Design review: a minibinder against dynein light chain

A tryptophan, in a loop just past the end of a strand, marked one end of the binding site on this dynein light chain from Ochrophyta. The site ran along that strand, across the neighbouring sheet and onto helical residues beside it. All structures and changes in binding described here were computed, and none was measured.

Target sequence: MGEEWQNSEDTAFQPEEVEPLLNDVVAKVLANEVYDESKVATWVDRICDQSMQKLTQMNKPFKYVVTCILMQKNGAGVHTGQSCFWDVANDNCARIAYPLASKKQAYDPRMYCVVTCFGVSM

Starting binder, 64 residues: SKSEIKIYDKDGNIIMIIKIEEKKDKIHIEIILFDKKTGKIVKIIQEVYHKKGTKVYIKIKAHL

The two are predicted to dock like this:
Amino acid sequence: MGEEWQNSEDTAFQPEEVEPLLNDVVAKVLANEVYDESKVATWVDRICDQSMQKLTQMNKPFKYVVTCILMQKNGAGVHTGQSCFWDVANDNCARIAYPLASKKQAYDPRMYCVVTCFGVSM
Amino acid sequence: SKSEIKIYDKDGNIIMIIKIEEKKDKIHIEIILFDKKTGKIVKIIQEVYHKKGTKVYIKIKAHL
């Protein structure tokens, strides 16, 4: 007989709630864009600002850190990892990458963007 | 290149340190969070990106 495990009832960071939020922000900011070095600073500012705005509107008891990395596509891709010393029951992160590997794009944006939201209870 | 940003609350207590080290093929981000009452480290977040010499733009935003 299996047991159902819960990390925390209503206070744990839930990546599945945050991932769609981040995806929506990035897709809208980068809609119809192709890598353009002169615009990147504006794009990453908007992505971080709009992501944070939506996160705080969720009215969850978390503090948030959002990281946004954007780079020109070079054929090698980007690989990422993380390591955290935190409250494993309540703290977590959500990470998305643009363009989505599972979606067919009408065009090649020739860039990668990775957005990570760390949600910590403090 | 290396950069470090320290963030304090309005009373002067340290609450966060952000460290970014960018090398040719790697970016390492370390975010250290403090309990403002004790001054002790309570959380550490590390991210690593492997990027093969590509120029990378980084933005970090926090709401504490």

At the start, binder strand 4 paired with target H79 to F85, leading up to the tryptophan, W86, while binder strand 5 paired with target Y64 to L70. Each round changed the incumbent, the best design so far, and only changes that improved on it were carried forward.

Round 1. K43N/Y57F came back with predicted affinity down. In strand 4, binder K43 had rested against target W86 and V120, formed a salt bridge with D91 and hydrogen-bonded to the S121 backbone. The shorter, neutral asparagine only grazed V120. In strand 5, binder F57 still lay against target E37 and V40 but lacked the hydroxyl that had bonded to E37. This round alone could not separate the two losses.

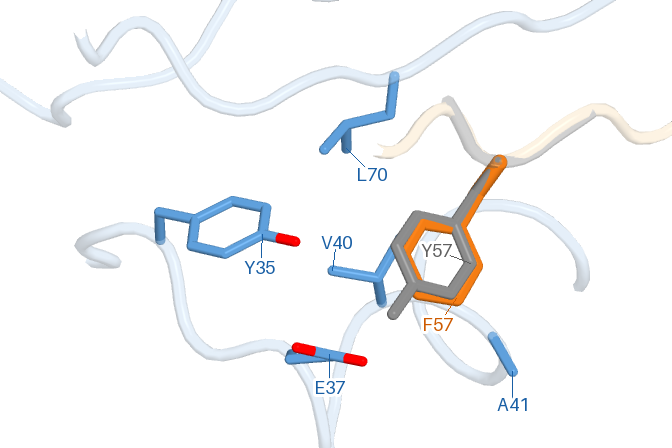
Y57F near target E37, V40 and L70, with the old side chain gray, the new one orange and target residues blue. Here and below, any dashes link polar atoms that lie close in one sampled model; the description keeps to bonds found in a majority of the models.

Round 2. Relative to the incumbent, L33A/I45M made the predicted interaction neither stronger nor weaker. Binder A33, in strand 3, kept target M122 but no longer reached V120. Binder M45 gave up the isoleucine's packing against target C84, W86 and F118 and made a backbone hydrogen bond with S83. Binder K40 took over the salt bridge to target D91 from K43, which may have offset the losses.

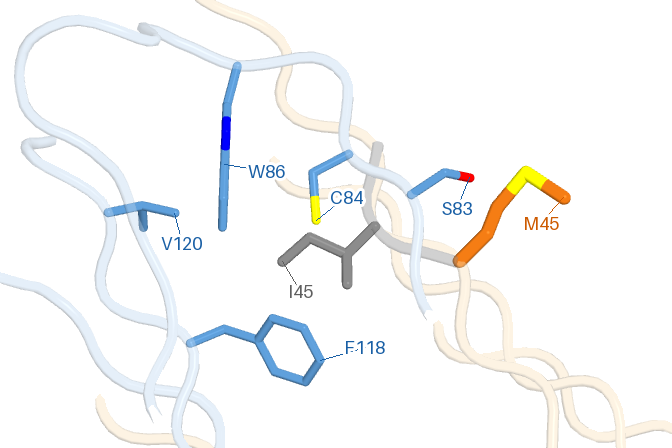
I45M near target S83, C84, W86 and F118.

Round 3. Here is what I31Y did: it left predicted affinity about unchanged. The tyrosine, in binder strand 3, kept the contact with target V65 and added a hydrogen bond to T67. Binder E47 lost its own bond to that threonine, so one polar partner apparently just replaced another.

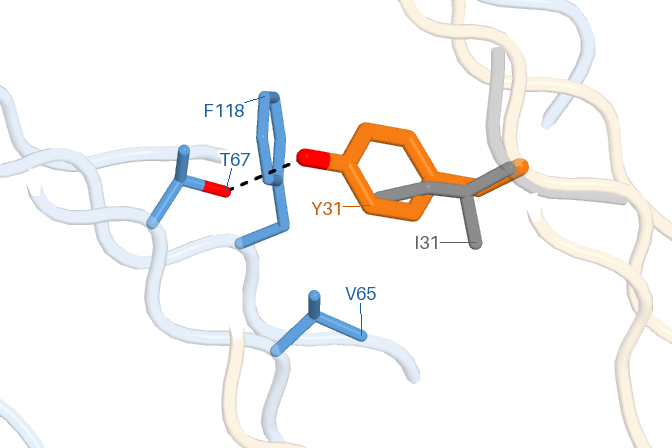
I31Y near target V65, T67 and F118.

Round 4. I58T registered a drop in predicted affinity. Both the old and new side chains, in binder strand 5, touched target I69, so the contacts alone did not explain it. A smaller, more polar threonine plausibly made a poorer partner for that hydrocarbon side chain.

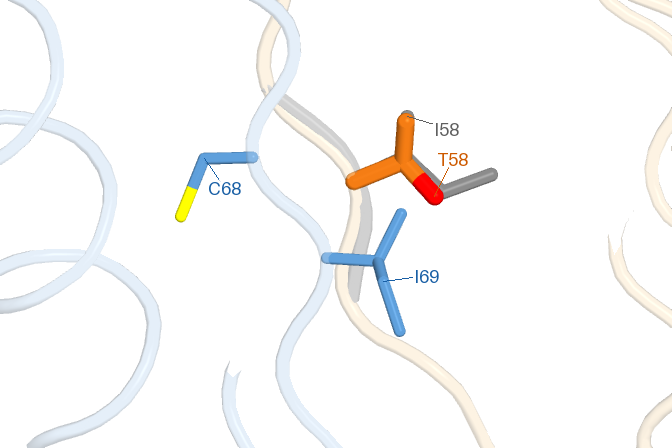
I58T near target C68 and I69.

Round 5. Against the incumbent, K43E made the predicted interaction much weaker. The glutamate lost the lysine's contacts with target W86, D91, V120 and S121 and lay against N90 instead. Binder I45 also came away from target C84 and W86. Exchanging a salt bridge for a negative charge near D91 probably unsettled this end of strand 4.

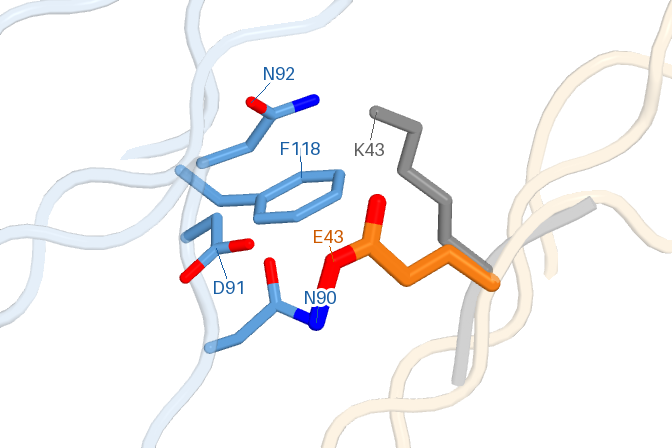
K43E near target N90, D91 and F118, with the old binder laid onto the new pose.

Round 6. V48I had little effect on predicted affinity. This strand 4 position of the binder held target T80 and G81 through backbone hydrogen bonds, which isoleucine made just as valine had. The extra carbon found no new contact.

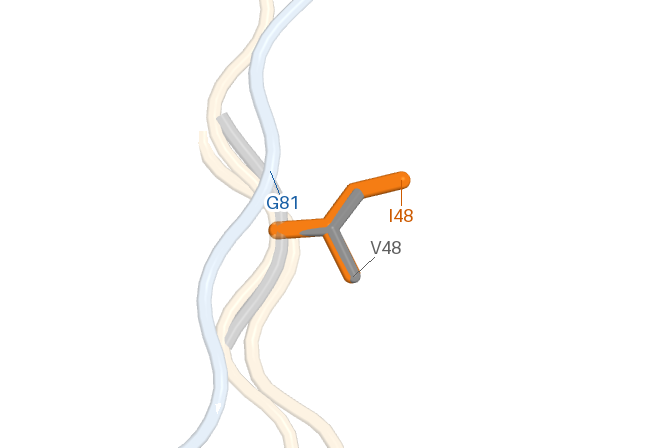
V48I near target G81.

Round 7. V42W/K43E read as flat in predicted affinity. Binder V42 had only brushed target F85 and M122, whereas the tryptophan packed against W86, V120 and M122 and hydrogen-bonded to D91. Binder E43 took over the backbone pairing with target F85 from I44, suggesting that strand 4 had slipped by one residue. Since K43E alone had fared far worse on the same incumbent, V42W evidently compensated, probably by covering the patch the lysine had left.

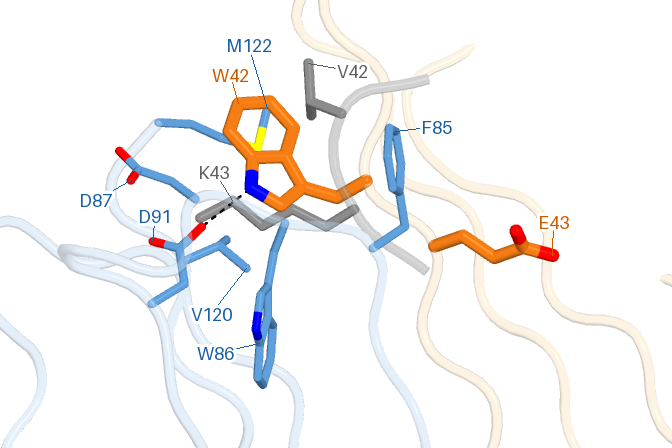
V42W/K43E near target F85, W86, D91, V120 and M122, with the old binder laid onto the new pose.

Round 8. Compared with the incumbent, K55R/K59W weakened the predicted interaction. Binder R55, in the loop before strand 5, preserved the salt bridge to target E37. Binder W59 still lay on the target helix at V44 and C48, but offered D45 a neutral hydrogen bond in place of a salt bridge. The lost charge was a plausible cause, though neither change was tested alone.

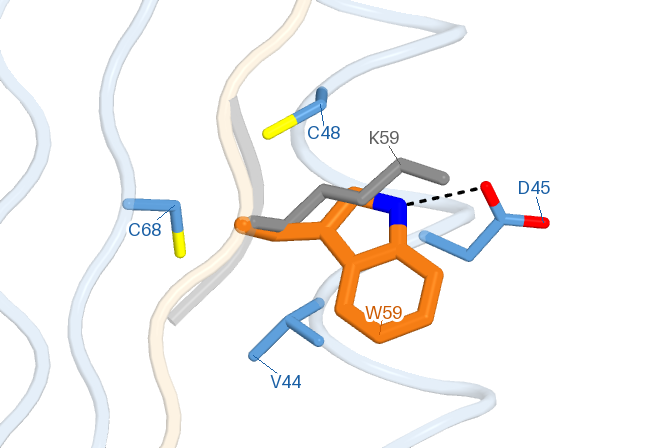
K59W near target V44, D45 and C48.

Round 9. H63L kept predicted affinity about where it was. Near the end of binder strand 5, leucine retained the backbone pairing with target Y64 and the packing against M52. It dropped the contact with target T56, which therefore seemed to contribute little.

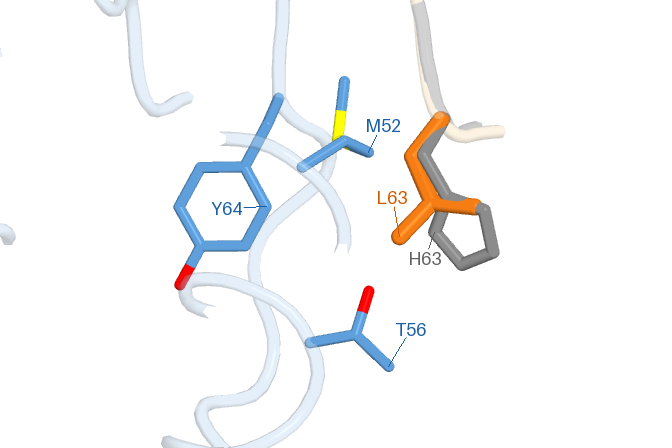
H63L near target M52, T56 and Y64.

Round 10. S3T/I58L came back with predicted affinity up, and became the incumbent. Binder position 3, in strand 1, had no steady target contact before or after. Binder L58 packed against target I69 as isoleucine had, and binder V48 gained packing on target G81. Leucine may have fitted better while staying hydrophobic, unlike the threonine of round 4, but the contacts explained little and neither change could be credited alone.

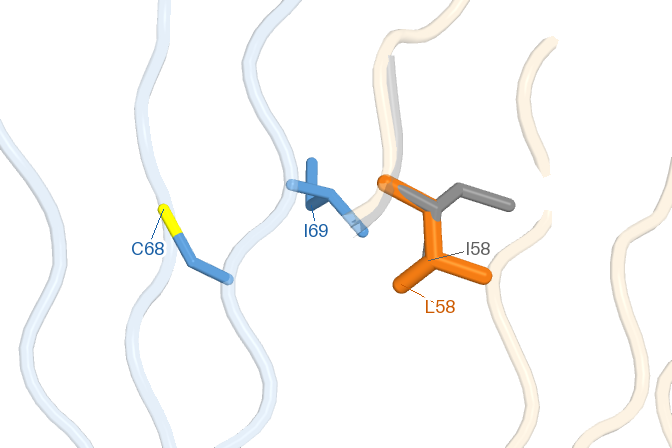
I58L near target C68 and I69.

Round 11. Relative to the new incumbent, K59R neither strengthened nor weakened the predicted interaction. Arginine reproduced the lysine's packing on target V44 and C48, its salt bridge to D45 and its backbone pairing with C68. Together with round 8, this suggested that either long, positive side chain suited the helix.

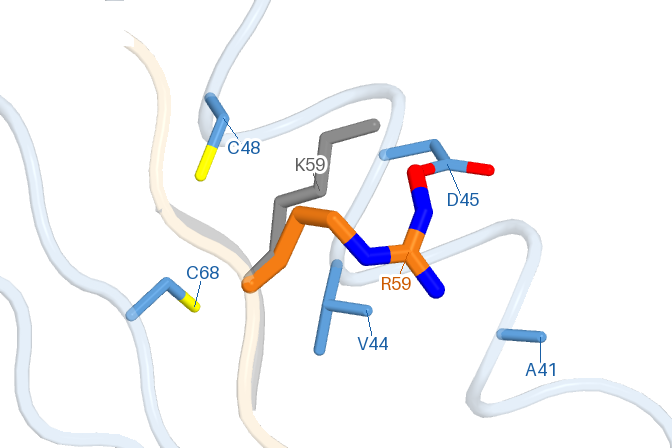
K59R near target V44, D45, C48 and C68.

Round 12. Here is what I45W/A62F did: it lowered predicted affinity sharply. Binder W45 kept target F118 but left C84 and W86 for N90 and C93. In strand 5, binder F62 packed on target V65, which alanine had only skimmed. The whole pose shifted, and binder I31 lost target V65 while K43 lost W86. The paired rings were probably too bulky for the original fit, though their shares were unknown.

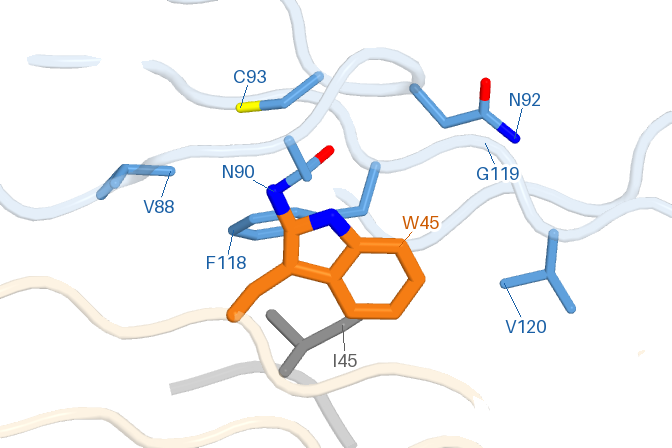
I45W near target N90, C93 and F118.

Round 13. V48T/Y49L registered a steep fall in predicted affinity. No reliable pose emerged, so the new contacts were unknown. Binder V48 had paired with target G81, and binder Y49 had spread across target I69, V78, T80 and V114. Losing that broad ring, making its neighbour polar, or both may have loosened this end of strand 4.

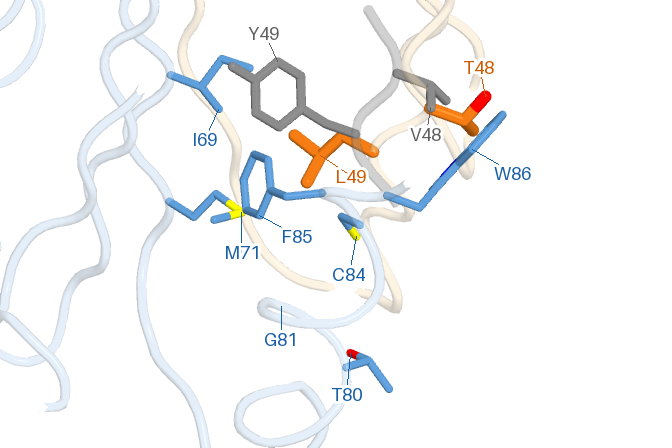
V48T/Y49L near target I69, M71, T80 and G81.

Round 14. Against the incumbent, Y57F alone left the predicted interaction about as strong as before. The binder again lost its hydrogen bond to target E37, while the ring stayed on E37 and V40 and the backbone still paired with L70. The hydroxyl appeared dispensable, which pointed to K43N as the likelier cause in round 1, although the incumbent had since changed.

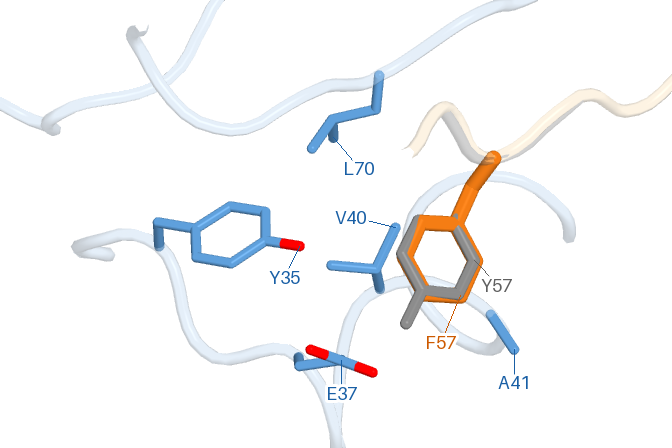
Y57F near target E37, V40 and L70.

Round 15. V56D lowered predicted affinity by a large margin. Binder V56, in the loop leading into strand 5, had rested on target I69 and M71. The variant could not be placed with confidence, but the cost of burying a carboxylate against those nonpolar side chains was a likely explanation.

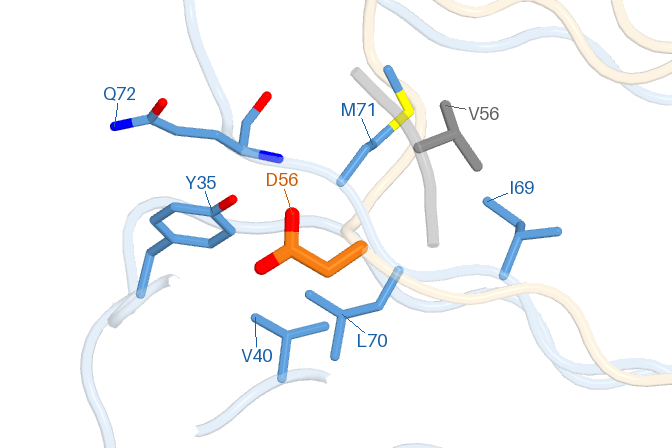
V56D near target I69, L70 and M71, with the variant laid onto the earlier design's pose.

Round 16. I41E read as up in predicted affinity, and was carried forward. Binder I41 had made no steady target contact, and the glutamate only grazed target F85 and M122. The larger effect lay next door, where binder V42 settled onto target W86, V120 and M122 as K43 left W86 and D91. Strand 4 had slid by one residue, much as round 7 had suggested. A charge that prefers solvent may have favored this alignment, making the benefit indirect.

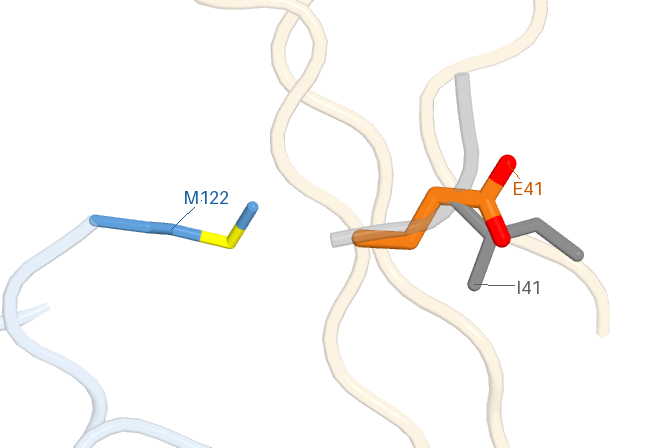
I41E near target M122.

Round 17. Compared with that incumbent, F34K made the predicted interaction neither stronger nor weaker. In binder strand 3, both phenylalanine and lysine made only glancing contact with target M122, so the position appeared peripheral.

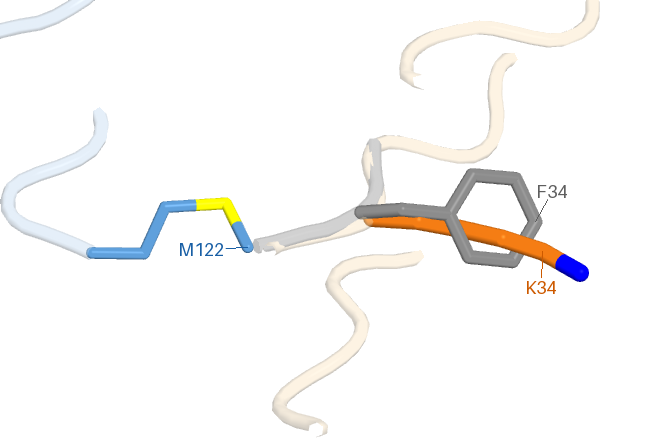
F34K near target M122.

Round 18. Here is what K61E did: it left predicted affinity essentially unchanged. In binder strand 5, a salt bridge to target D49 gave way to two negative charges close together. The packing on target C48 and M52 and the backbone pairing with V66 survived, and may have mattered more than the charge.

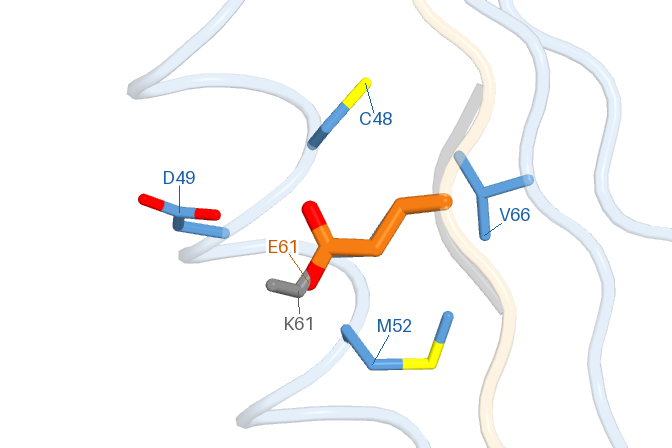
K61E near target C48, D49, M52 and V66.

Round 19. I45N/K51I came back with predicted affinity down. In the shifted strand, binder I45 had lain against target S83, and asparagine kept only the backbone pairing. In the following loop, binder I51 still touched target A76 but lost the lysine's packing on N74 and its hydrogen bond to that residue's backbone. Either loss could have been responsible.

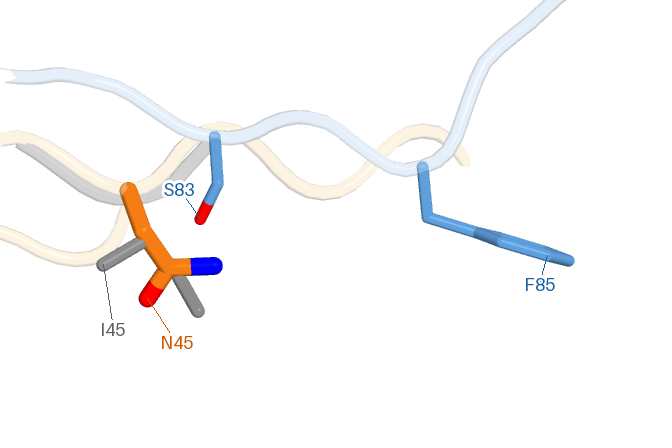
I45N near target S83 and F85.

The best design was the incumbent from round 16, carrying S3T/I41E/I58L. Its predicted binding was far better than that of the start, and its interface was modelled with confidence.

Final sequence: SKTEIKIYDKDGNIIMIIKIEEKKDKIHIEIILFDKKTGKEVKIIQEVYHKKGTKVYLKIKAHL

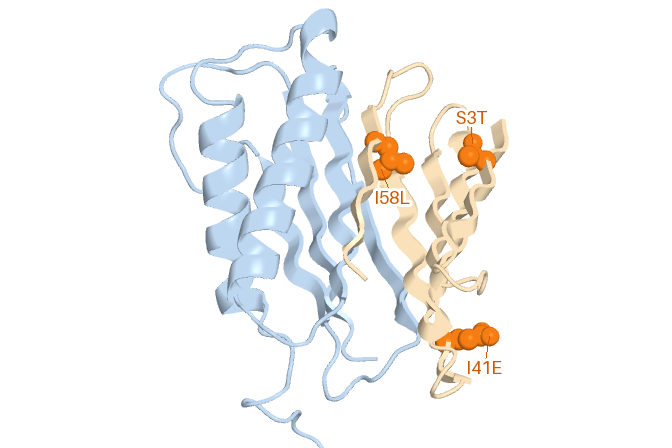
The final complex, with the target pale blue, the binder pale orange and the side chains that differ from the start as orange spheres.

Overall, the predictions favored a binder that paired its backbone with both target strands. In the final alignment, binder 43, 45, 47 and 49 paired with target F85, S83, G81 and H79, while binder 57, 59, 61 and 63 paired with target L70, C68, V66 and Y64. Nonpolar binder side chains covered the surface alongside: L33, V42 and I44 around target W86, F118, V120 and M122, V48 on target I69, and V56 on target M71. Binder Q46 supplied hydrogen bonds to target T67 and T116.

The predictions also favored glutamate at binder 41, a hydrophobic residue at 58 and, more tentatively, a positive charge at 59 facing target D45. The ring at binder 57 did not need its hydroxyl, and positions 34, 61 and 63 tolerated the changes tried.

They argued against aspartate at binder 56, threonine at 58, and removing the lysine at 43 in the original alignment unless something else covered target W86. The pairs I45W/A62F, V48T/Y49L and I45N/K51I were also disfavored. Because strand 4 could slide, the side chain preferred at each of its positions was likely to depend on which target residues it faced.